# Side-chain substitutions in a minibinder against Ag85A

A serine, the catalytic residue in this enzyme family, marks the site on our target, diacylglycerol acyltransferase/mycolyltransferase Ag85A from Spirochaetales. A 66-residue minibinder with three helices lies against the surrounding loops and helices. All structures and binding outcomes here come from computation, not measurement.

Target sequence: MALIRLDFFSDVLKVDTAVQVIVPQRCERSPSIGQPPYKVLYLLHGLKQNETSYLRNSRIERYVQNLDLVVVMPSVGRSFYTDQKKGYPYFTYLTEELPRLLSTLLPISTQRDDTAIAGLSMGGYGALKAALTNPMQYGYAASMSGALDLVSLANRMKDETLPFPAEFENTFGPLECLADGQDDLFALAAKLGKVRPRLYITCGTEDFLYEDNIHFVKTFGERLDIRYEETAGSHTWAFWDAALPGVLSSMLQ

Starting binder: GPIGERSPKSRERAERRERAFAERLAELKALLANGSPREKVQAANDIYYLFVEGLPDPMDAAEDAR

The predicted pose of the binder on its target:
Amino acid sequence: MALIRLDFFSDVLKVDTAVQVIVPQRCERSPSIGQPPYKVLYLLHGLKQNETSYLRNSRIERYVQNLDLVVVMPSVGRSFYTDQKKGYPYFTYLTEELPRLLSTLLPISTQRDDTAIAGLSMGGYGALKAALTNPMQYGYAASMSGALDLVSLANRMKDETLPFPAEFENTFGPLECLADGQDDLFALAAKLGKVRPRLYITCGTEDFLYEDNIHFVKTFGERLDIRYEETAGSHTWAFWDAALPGVLSSMLQ
Amino acid sequence: GPIGERSPKSRERAERRERAFAERLAELKALLANGSPREKVQAANDIYYLFVEGLPDPMDAAEDAR
């Protein structure tokens, strides 16, 4: 397999940025790799991470070394994969600019059924947001320990802090406008039409986001195609690395 | 097992993490109120981080090692 660092100027973000990409390579070490175009997985990092974090903290390369799969690991800083109200258009970057660029540079399929998105924590939120907003673009989405109940998270911060964190409001806008809006995964899931992504959701039972994940799964588990799995674990790379094989196997089924 | 059903051991670990969260938040609020200008800026950032990402990995690693 090949590992590619792409450094490019983003017209959407107006800044140089980087992406790490794993590309299948048919060779002596991986003779079973098929012909392009390949399926693509966008693999989204958490809040204190960047485009290198899965490579440095997980065995993702080992897990995908014999798969007909391109893995794309972008960098979005602390944006929650959102077109920030006061900031930068990271949702547009992720869902429009980046796929368009990569379809030009890499041997990836553009078919919905060949396009997957997954992530951890902030990236779990981002993965579900992308797929629930654009169900014609993503056939599969997965969340590992995702921040899936943004309204509940915001209310917990509101109850415990004065002043309320400006960074959250710069991203999502006023708290009173958050529920039922375009950044509320519950609202997005409730509005889905006939075309729907397959969802895989996993969370550790000791994770501080555990109840938020349970709330989403129980609310939509009978209405959407959701596979939910939980094990003992917390908000750690040990859990996320162990979860990656299940994300990949669920995606390819 | 059934969705949302934690074991007693898992529930006890979750409660311990909730207490550690509350202790860390109290520390950060004290810095926000009484710290230097630099400490106040850092405390505000760390409060946001605590709510969005939880406790740091070293505490989690120590808890998981038991």
């Amino acid at each position: 397999m090949a590992l590619i660092r792409l450094d490019f100027f983003s017209d959407v973000l107006k800044v140089d940025t980087a992406v790490q990409v794993i590309v299948p390579q048919r060779c002596e070490r991986s003779p079973s790799i098929g012909q392009p175009p390949y399926k693509v997985l966008y693999l989204l990092h958490g809040l204190k991470q960047n485009e290198t974090s899965y490579l440095r903290n997980s065995r993702i390369e080992r897990y995908v070394q014999n798969l007909d799969l391109v893995v794309v690991m972008p960098s979005v800083g602390r944006s929650f994969y959102t077109d920030q109200k006061k900031g930068y258009p990271y949702f547009t970057y992720l869902t429009e600019e980046l796929p368009r660029l990569l379809s030009t540079l890499l041997p990836i399929s553009t078919q919905r059924d060949d396009t997957a998105i997954a992530g951890l924590s902030m990236g779990g939120y981002g993965a579900l947001k992308a797929a629930l907003t654009n169900p014609m673009q993503y056939g599969y989405a997965a969340s590992m320990s995702g921040a899936l109940d943004l309204v509940s998270l915001a209310n917990r911060m509101k109850d415990e802090t004065l002043p309320f964190p400006a960074e959250f409001e710069n991203t999502f806008g006023p708290l009173e406008c958050l529920a039922d809006g375009q950044d509320d995964l519950f609202a997005l899931a409730a509005k889905l039409g006939k075309v729907r992504p397959r969802l895989y959701i996993t969370c550790g039972t000791e994770d501080f986001l555990y109840e938020d994940n349970i709330h989403f799964v129980k609310t939509f588990g009978e209405r959407l195609d959701i596979r939910y799995e939980e094990t003992a674990g917390s908000h750690t790379w040990a859990f996320w690395d162990a979860a990656l094989p299940g994300v990949l196997s669920s995606m390819l089924q | 097992g059934p969705i949302g059903e934690r074991s007693p051991k898992s529930r006890e670990r979750a409660e311990r993490r909730e207490r550690a969260f509350a202790e860390r938040l109290a520390e950060l609020k004290a810095l926000l109120a009484n710290g230097s200008p630099r400490e106040k800026v850092q405390a505000a950032n760390d409060i946001y981080y605590l709510f969005v990402e939880g406790l740091p990995d070293p505490m989690d690693a120590a808890e998981d090692a038991r």

Each round makes one substitution in the best design so far and is judged against that design.

## Round 1: R to L at position 17

In the binder's first helix, R17 only grazes target residues E206 and S234. Leucine is predicted to strengthen binding and is carried forward. L17 rests against E206, suggesting that a compact, uncharged side chain fits here better than a long, charged one.

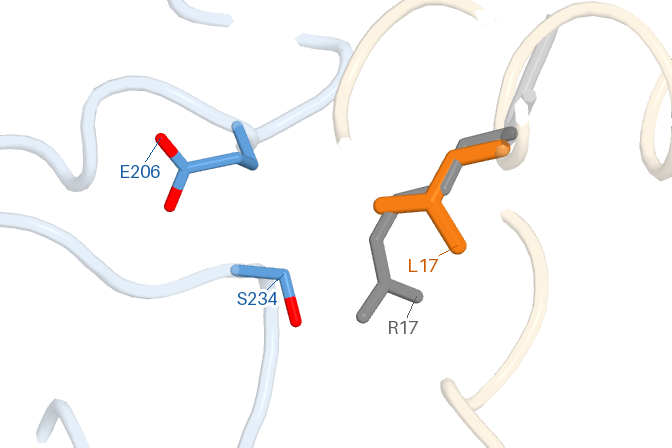
R to L at position 17, with the old side chain gray, the new one orange, and target residues E206 and S234 blue. These views use one predicted model apiece and draw its polar contacts as dashes; only those that persist from model to model count as bonds in the text.

## Round 2: G to D at position 54

G54, in a binder loop, brushes the target's F208. Aspartate is predicted to impair binding severely, so glycine stays. No reliable bound arrangement emerges; the loop may need glycine's small size or backbone freedom.

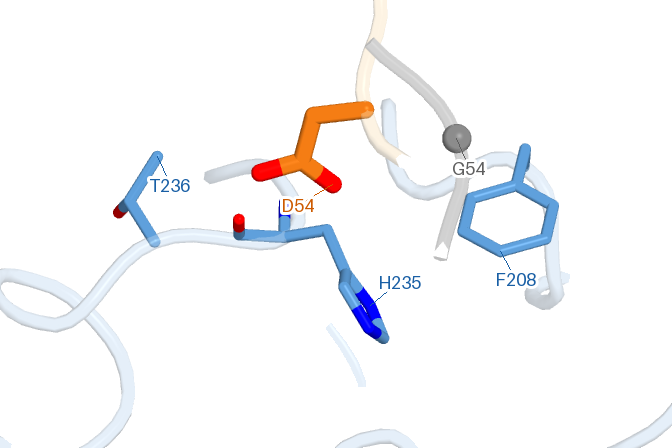
G to D at position 54, with target F208, H235 and T236.

## Round 3: Y to N at position 48

Y48, in the binder's second helix, nestles against target M157, P165, E167 and F168. The substitution is predicted to weaken binding and is dropped. N48 keeps P165 and hydrogen-bonds to E167, but probably cannot replace the ring's broad hydrophobic contact.

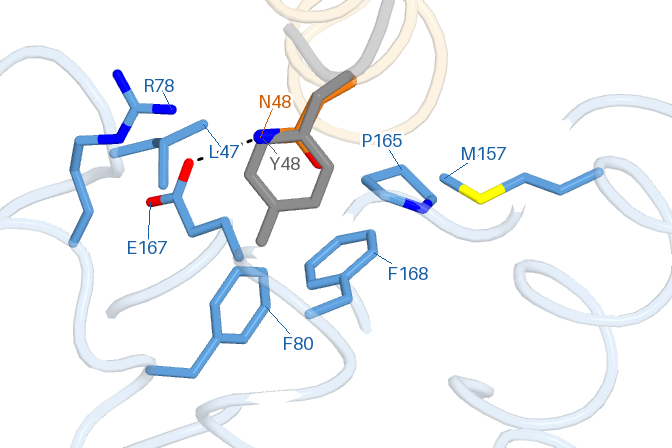
Y to N at position 48, with target M157, P165, E167 and F168.

## Round 4: L to E at position 17

The binder's L17 lies against target E206. Glutamate is predicted to impair binding, and leucine remains. E17 hydrogen-bonds to target S234, but its charge may be unwelcome near E206. Binder residues L25, K29 and F51 also lose contacts with target E160.

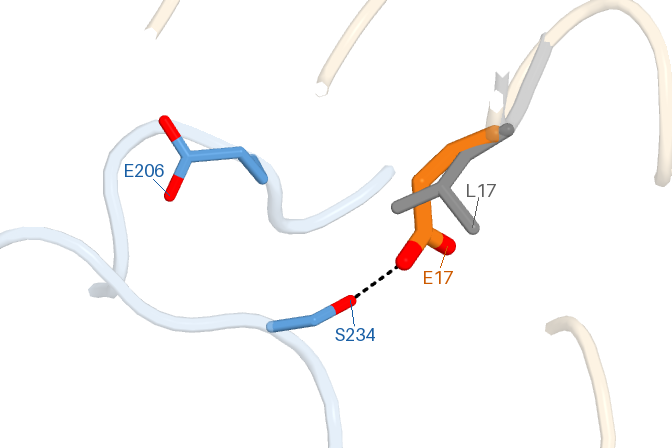
L to E at position 17, with target E206 and S234.

## Round 5: E to D at position 63

E63, in the binder's third helix, has no lasting contact with the target. Predicted binding is essentially unchanged, so E63 stays. Aspartate also makes no stable contact, which likely explains the indifference.

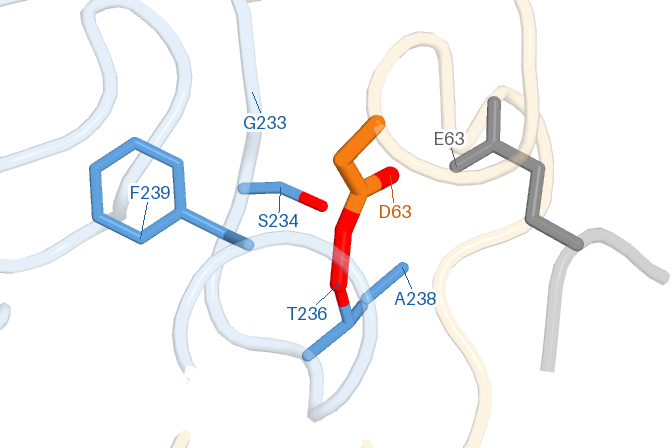
E to D at position 63, old binder overlaid on the new pose, with target S234, T236 and F239.

## Round 6: D to Y at position 57

Also in the third helix, D57 skims the target's S234. Tyrosine is predicted to leave binding much as it was and is not kept. The ring finds no consistent partner, and binder E53 loses a hydrogen bond to target S121.

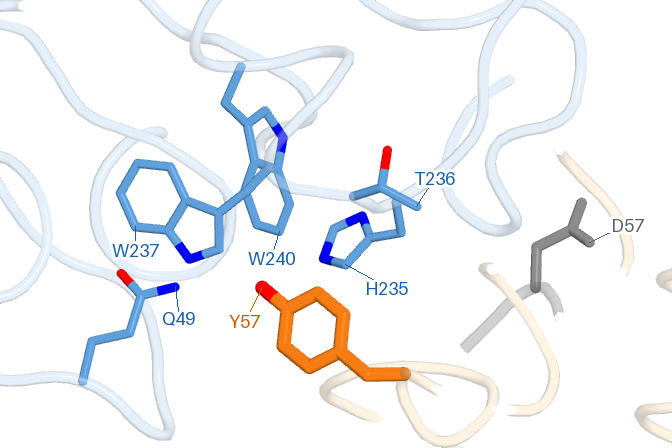
D to Y at position 57, old binder overlaid on the new pose, with target H235, T236 and W237.

## Round 7: V to L at position 52

V52, in the second helix, sits against the target's hydrophobic L47 and F80. The substitution is predicted to be neutral, and valine stays. Leucine keeps both contacts and reaches target L153, so the extra bulk seems tolerated without adding much.

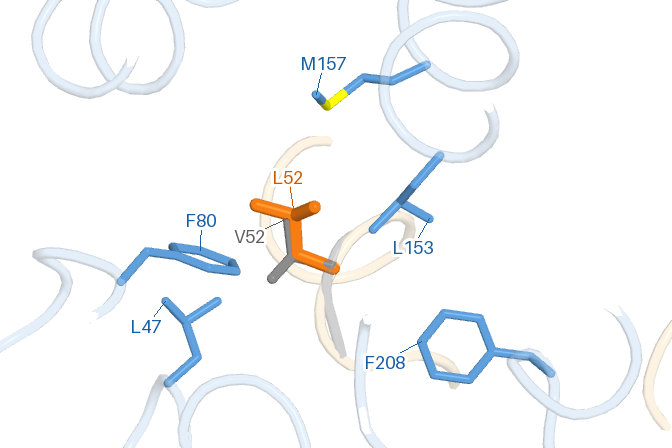
V to L at position 52, with target L47, F80 and L153.

## Round 8: L to M at position 32

The first helix's L32 makes glancing contact with target L162. Predicted binding hardly moves, so leucine is retained. Methionine merely brushes target L162 and P163, probably too lightly to matter.

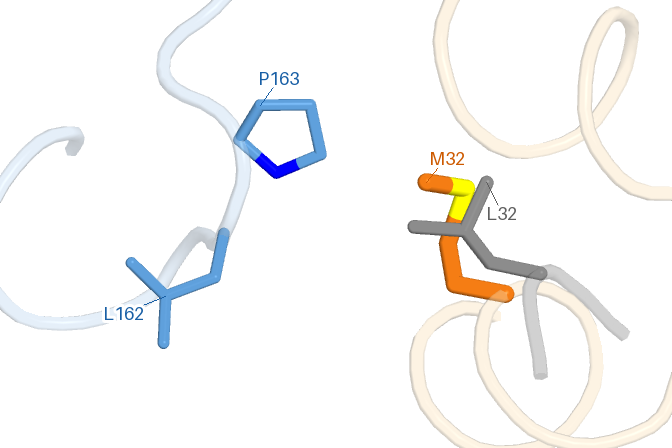
L to M at position 32, with target L162 and P163.

## Round 9: S to K at position 10

S10, in the first helix, hydrogen-bonds to T205 and E206 in a target loop. Lysine is predicted to weaken binding sharply and is discarded. The complex cannot be modelled with confidence. A long side chain plausibly will not fit where the small hydroxyl meets the loop.

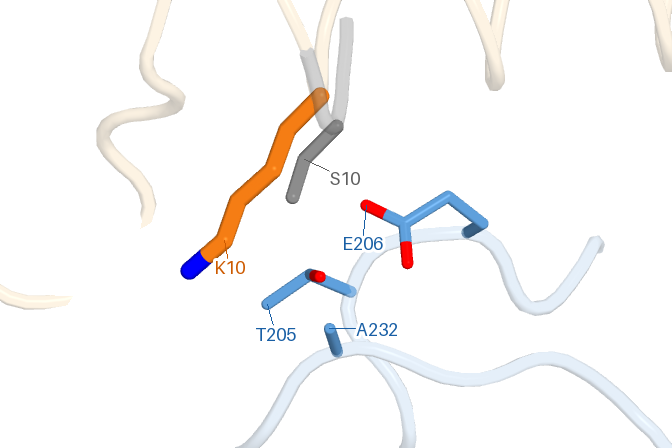
S to K at position 10, with target T205, E206 and A232.

## Round 10: Y to V at position 49

From the second helix, Y49 presses against target L47, K48 and R78 and hydrogen-bonds to R78. Valine is predicted to improve binding greatly and joins the best design so far. V49 touches only K48, so the contacts do not explain the gain. Perhaps the ring crowds this spot.

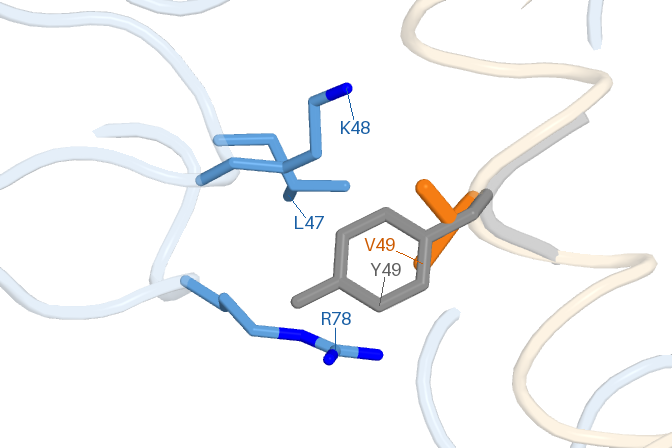
Y to V at position 49, with target L47, K48 and R78.

## Round 11: L to N at position 17

In the updated binder, L17 only grazes target E206 and S234. Asparagine is predicted to bind about equally well, and leucine stays. N17 hydrogen-bonds to the E206 backbone, while binder P58 and M59 gain contacts around target S234. Taken together, the variants suggest that this position prefers an uncharged residue.

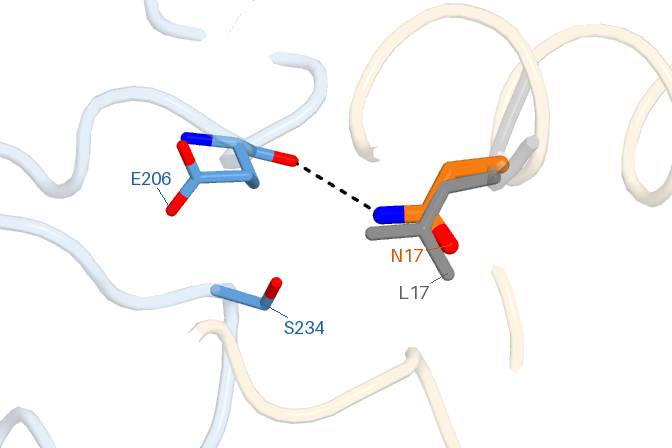
L to N at position 17, with target E206 and S234.

## Round 12: L to F at position 50

L50, in the second helix, lightly touches target F208. Phenylalanine is predicted to weaken binding and is set aside. The ring still only skims F208. Binder D57 gains a hydrogen bond to target S234, while binder E53 loses one to target H235, hinting that the bulk disturbs its neighbors.

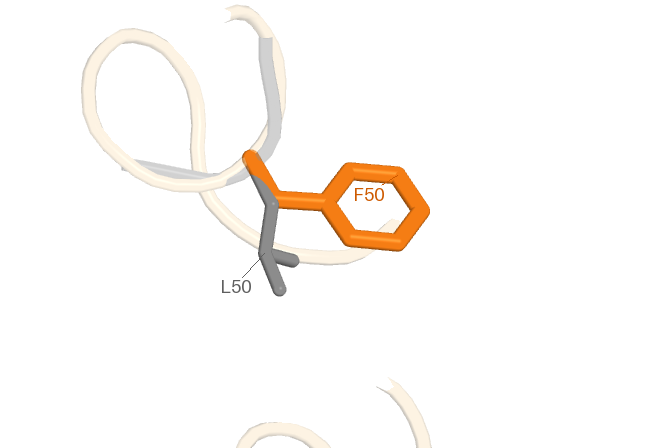
L to F at position 50, with no target residue near enough to draw.

## Round 13: Y to H at position 48

The binder's Y48 now contacts target L47, M157, P165, E167 and F168. Histidine is predicted to impair binding, so tyrosine remains. H48 hydrogen-bonds to E167 but lies against only E167 and F168. Like asparagine, it seems too small and polar to cover this patch.

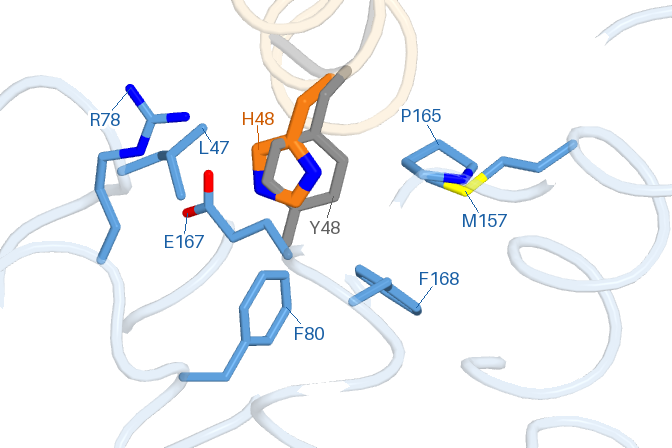
Y to H at position 48, with target L47, M157, P165, E167 and F168.

## Round 14: R to T at position 13

The first helix's R13 leans on target E206, forms a salt bridge with it and hydrogen-bonds to target S234. Little change in binding is predicted, and arginine stays. Threonine retains just the packing against E206, so the polar links appear dispensable.

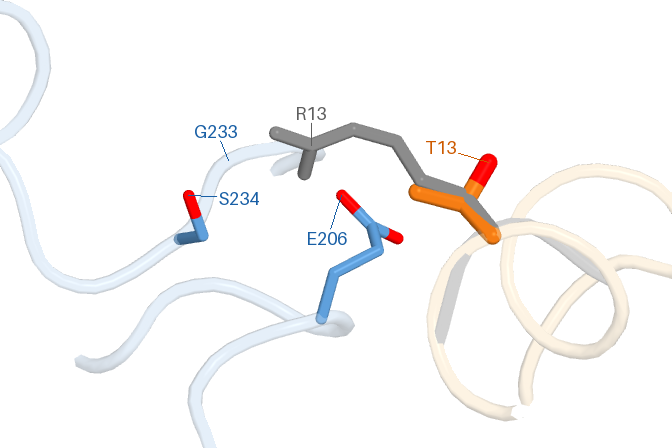
R to T at position 13, with target E206, G233 and S234.

## Round 15: D to E at position 57

The binder's D57 now just reaches target H235, T236 and W237. Glutamate is predicted to strengthen binding and is carried forward. E57 settles against T236 and W237 and hydrogen-bonds to the W237 backbone. Its extra methylene likely places the carboxylate for a bond that neither aspartate nor tyrosine makes.

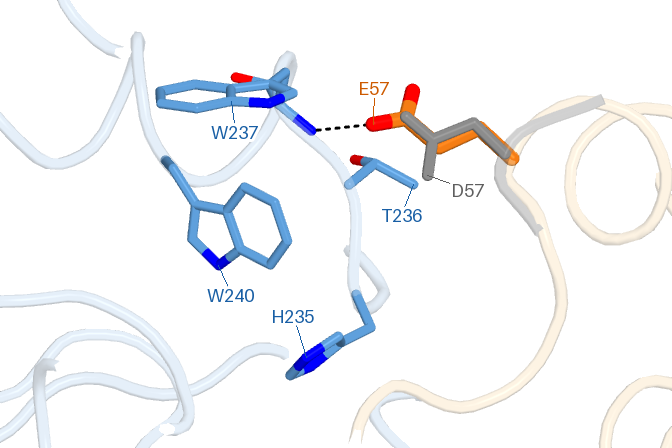
D to E at position 57, with target H235, T236, W237 and W240.

## Round 16: N to D at position 45

N45, in the second helix, hydrogen-bonds to target R78. Aspartate is predicted to make no real difference and is not adopted. D45 forms a salt bridge with R78 but sits near the target's negative E167, so attraction and repulsion may cancel.

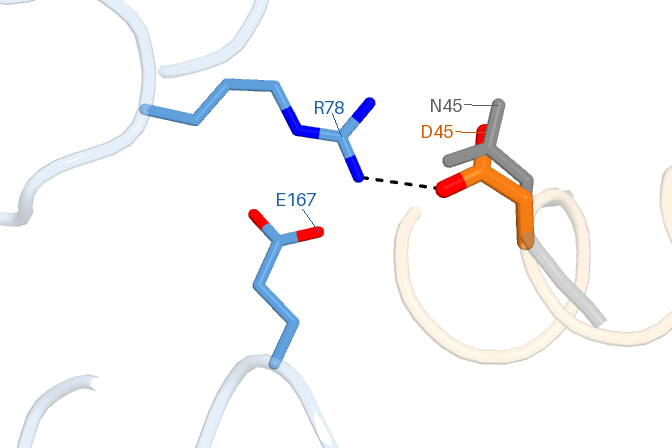
N to D at position 45, with target R78 and E167.

## The best design overall

The top-ranked design combines R to L at position 17, Y to V at position 49 and D to E at position 57. It is predicted to bind far more strongly than the starting binder, and its interface is modelled with confidence.

Final binder: GPIGERSPKSRERAERLERAFAERLAELKALLANGSPREKVQAANDIYVLFVEGLPEPMDAAEDAR

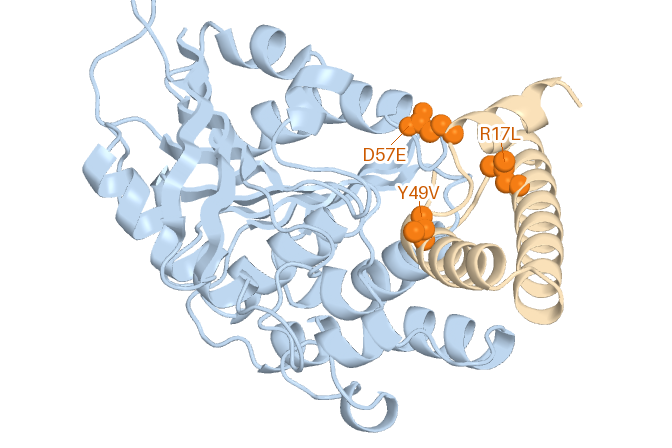
The whole final complex, with the target pale blue, the binder pale orange and side chains that differ from the start as orange spheres.

## What this target wants from a binder

On the binder's second helix, the predictions favor a large aromatic side chain at position 48, covering the target patch around M157 and F168. They also favor valine over tyrosine at 49, and accept valine or leucine at 52, against target L47 and F80. Binder F51 and E53 also sit in the modelled interface, E53 hydrogen-bonding to target S121, though neither is varied.

Facing the target's E206 loop, the predictions favor a small hydrogen-bonding serine at binder position 10 and an uncharged residue at 17. At 57 they favor glutamate, long enough to reach the backbone of target W237. Binder positions 13, 32, 45 and 63 tolerate the one alternative tried at each.

The substitutions to avoid, going by predicted binding, are above all lysine at 10 and aspartate in place of glycine at 54, followed by smaller polar residues at 48, charged residues at 17 and phenylalanine at 50.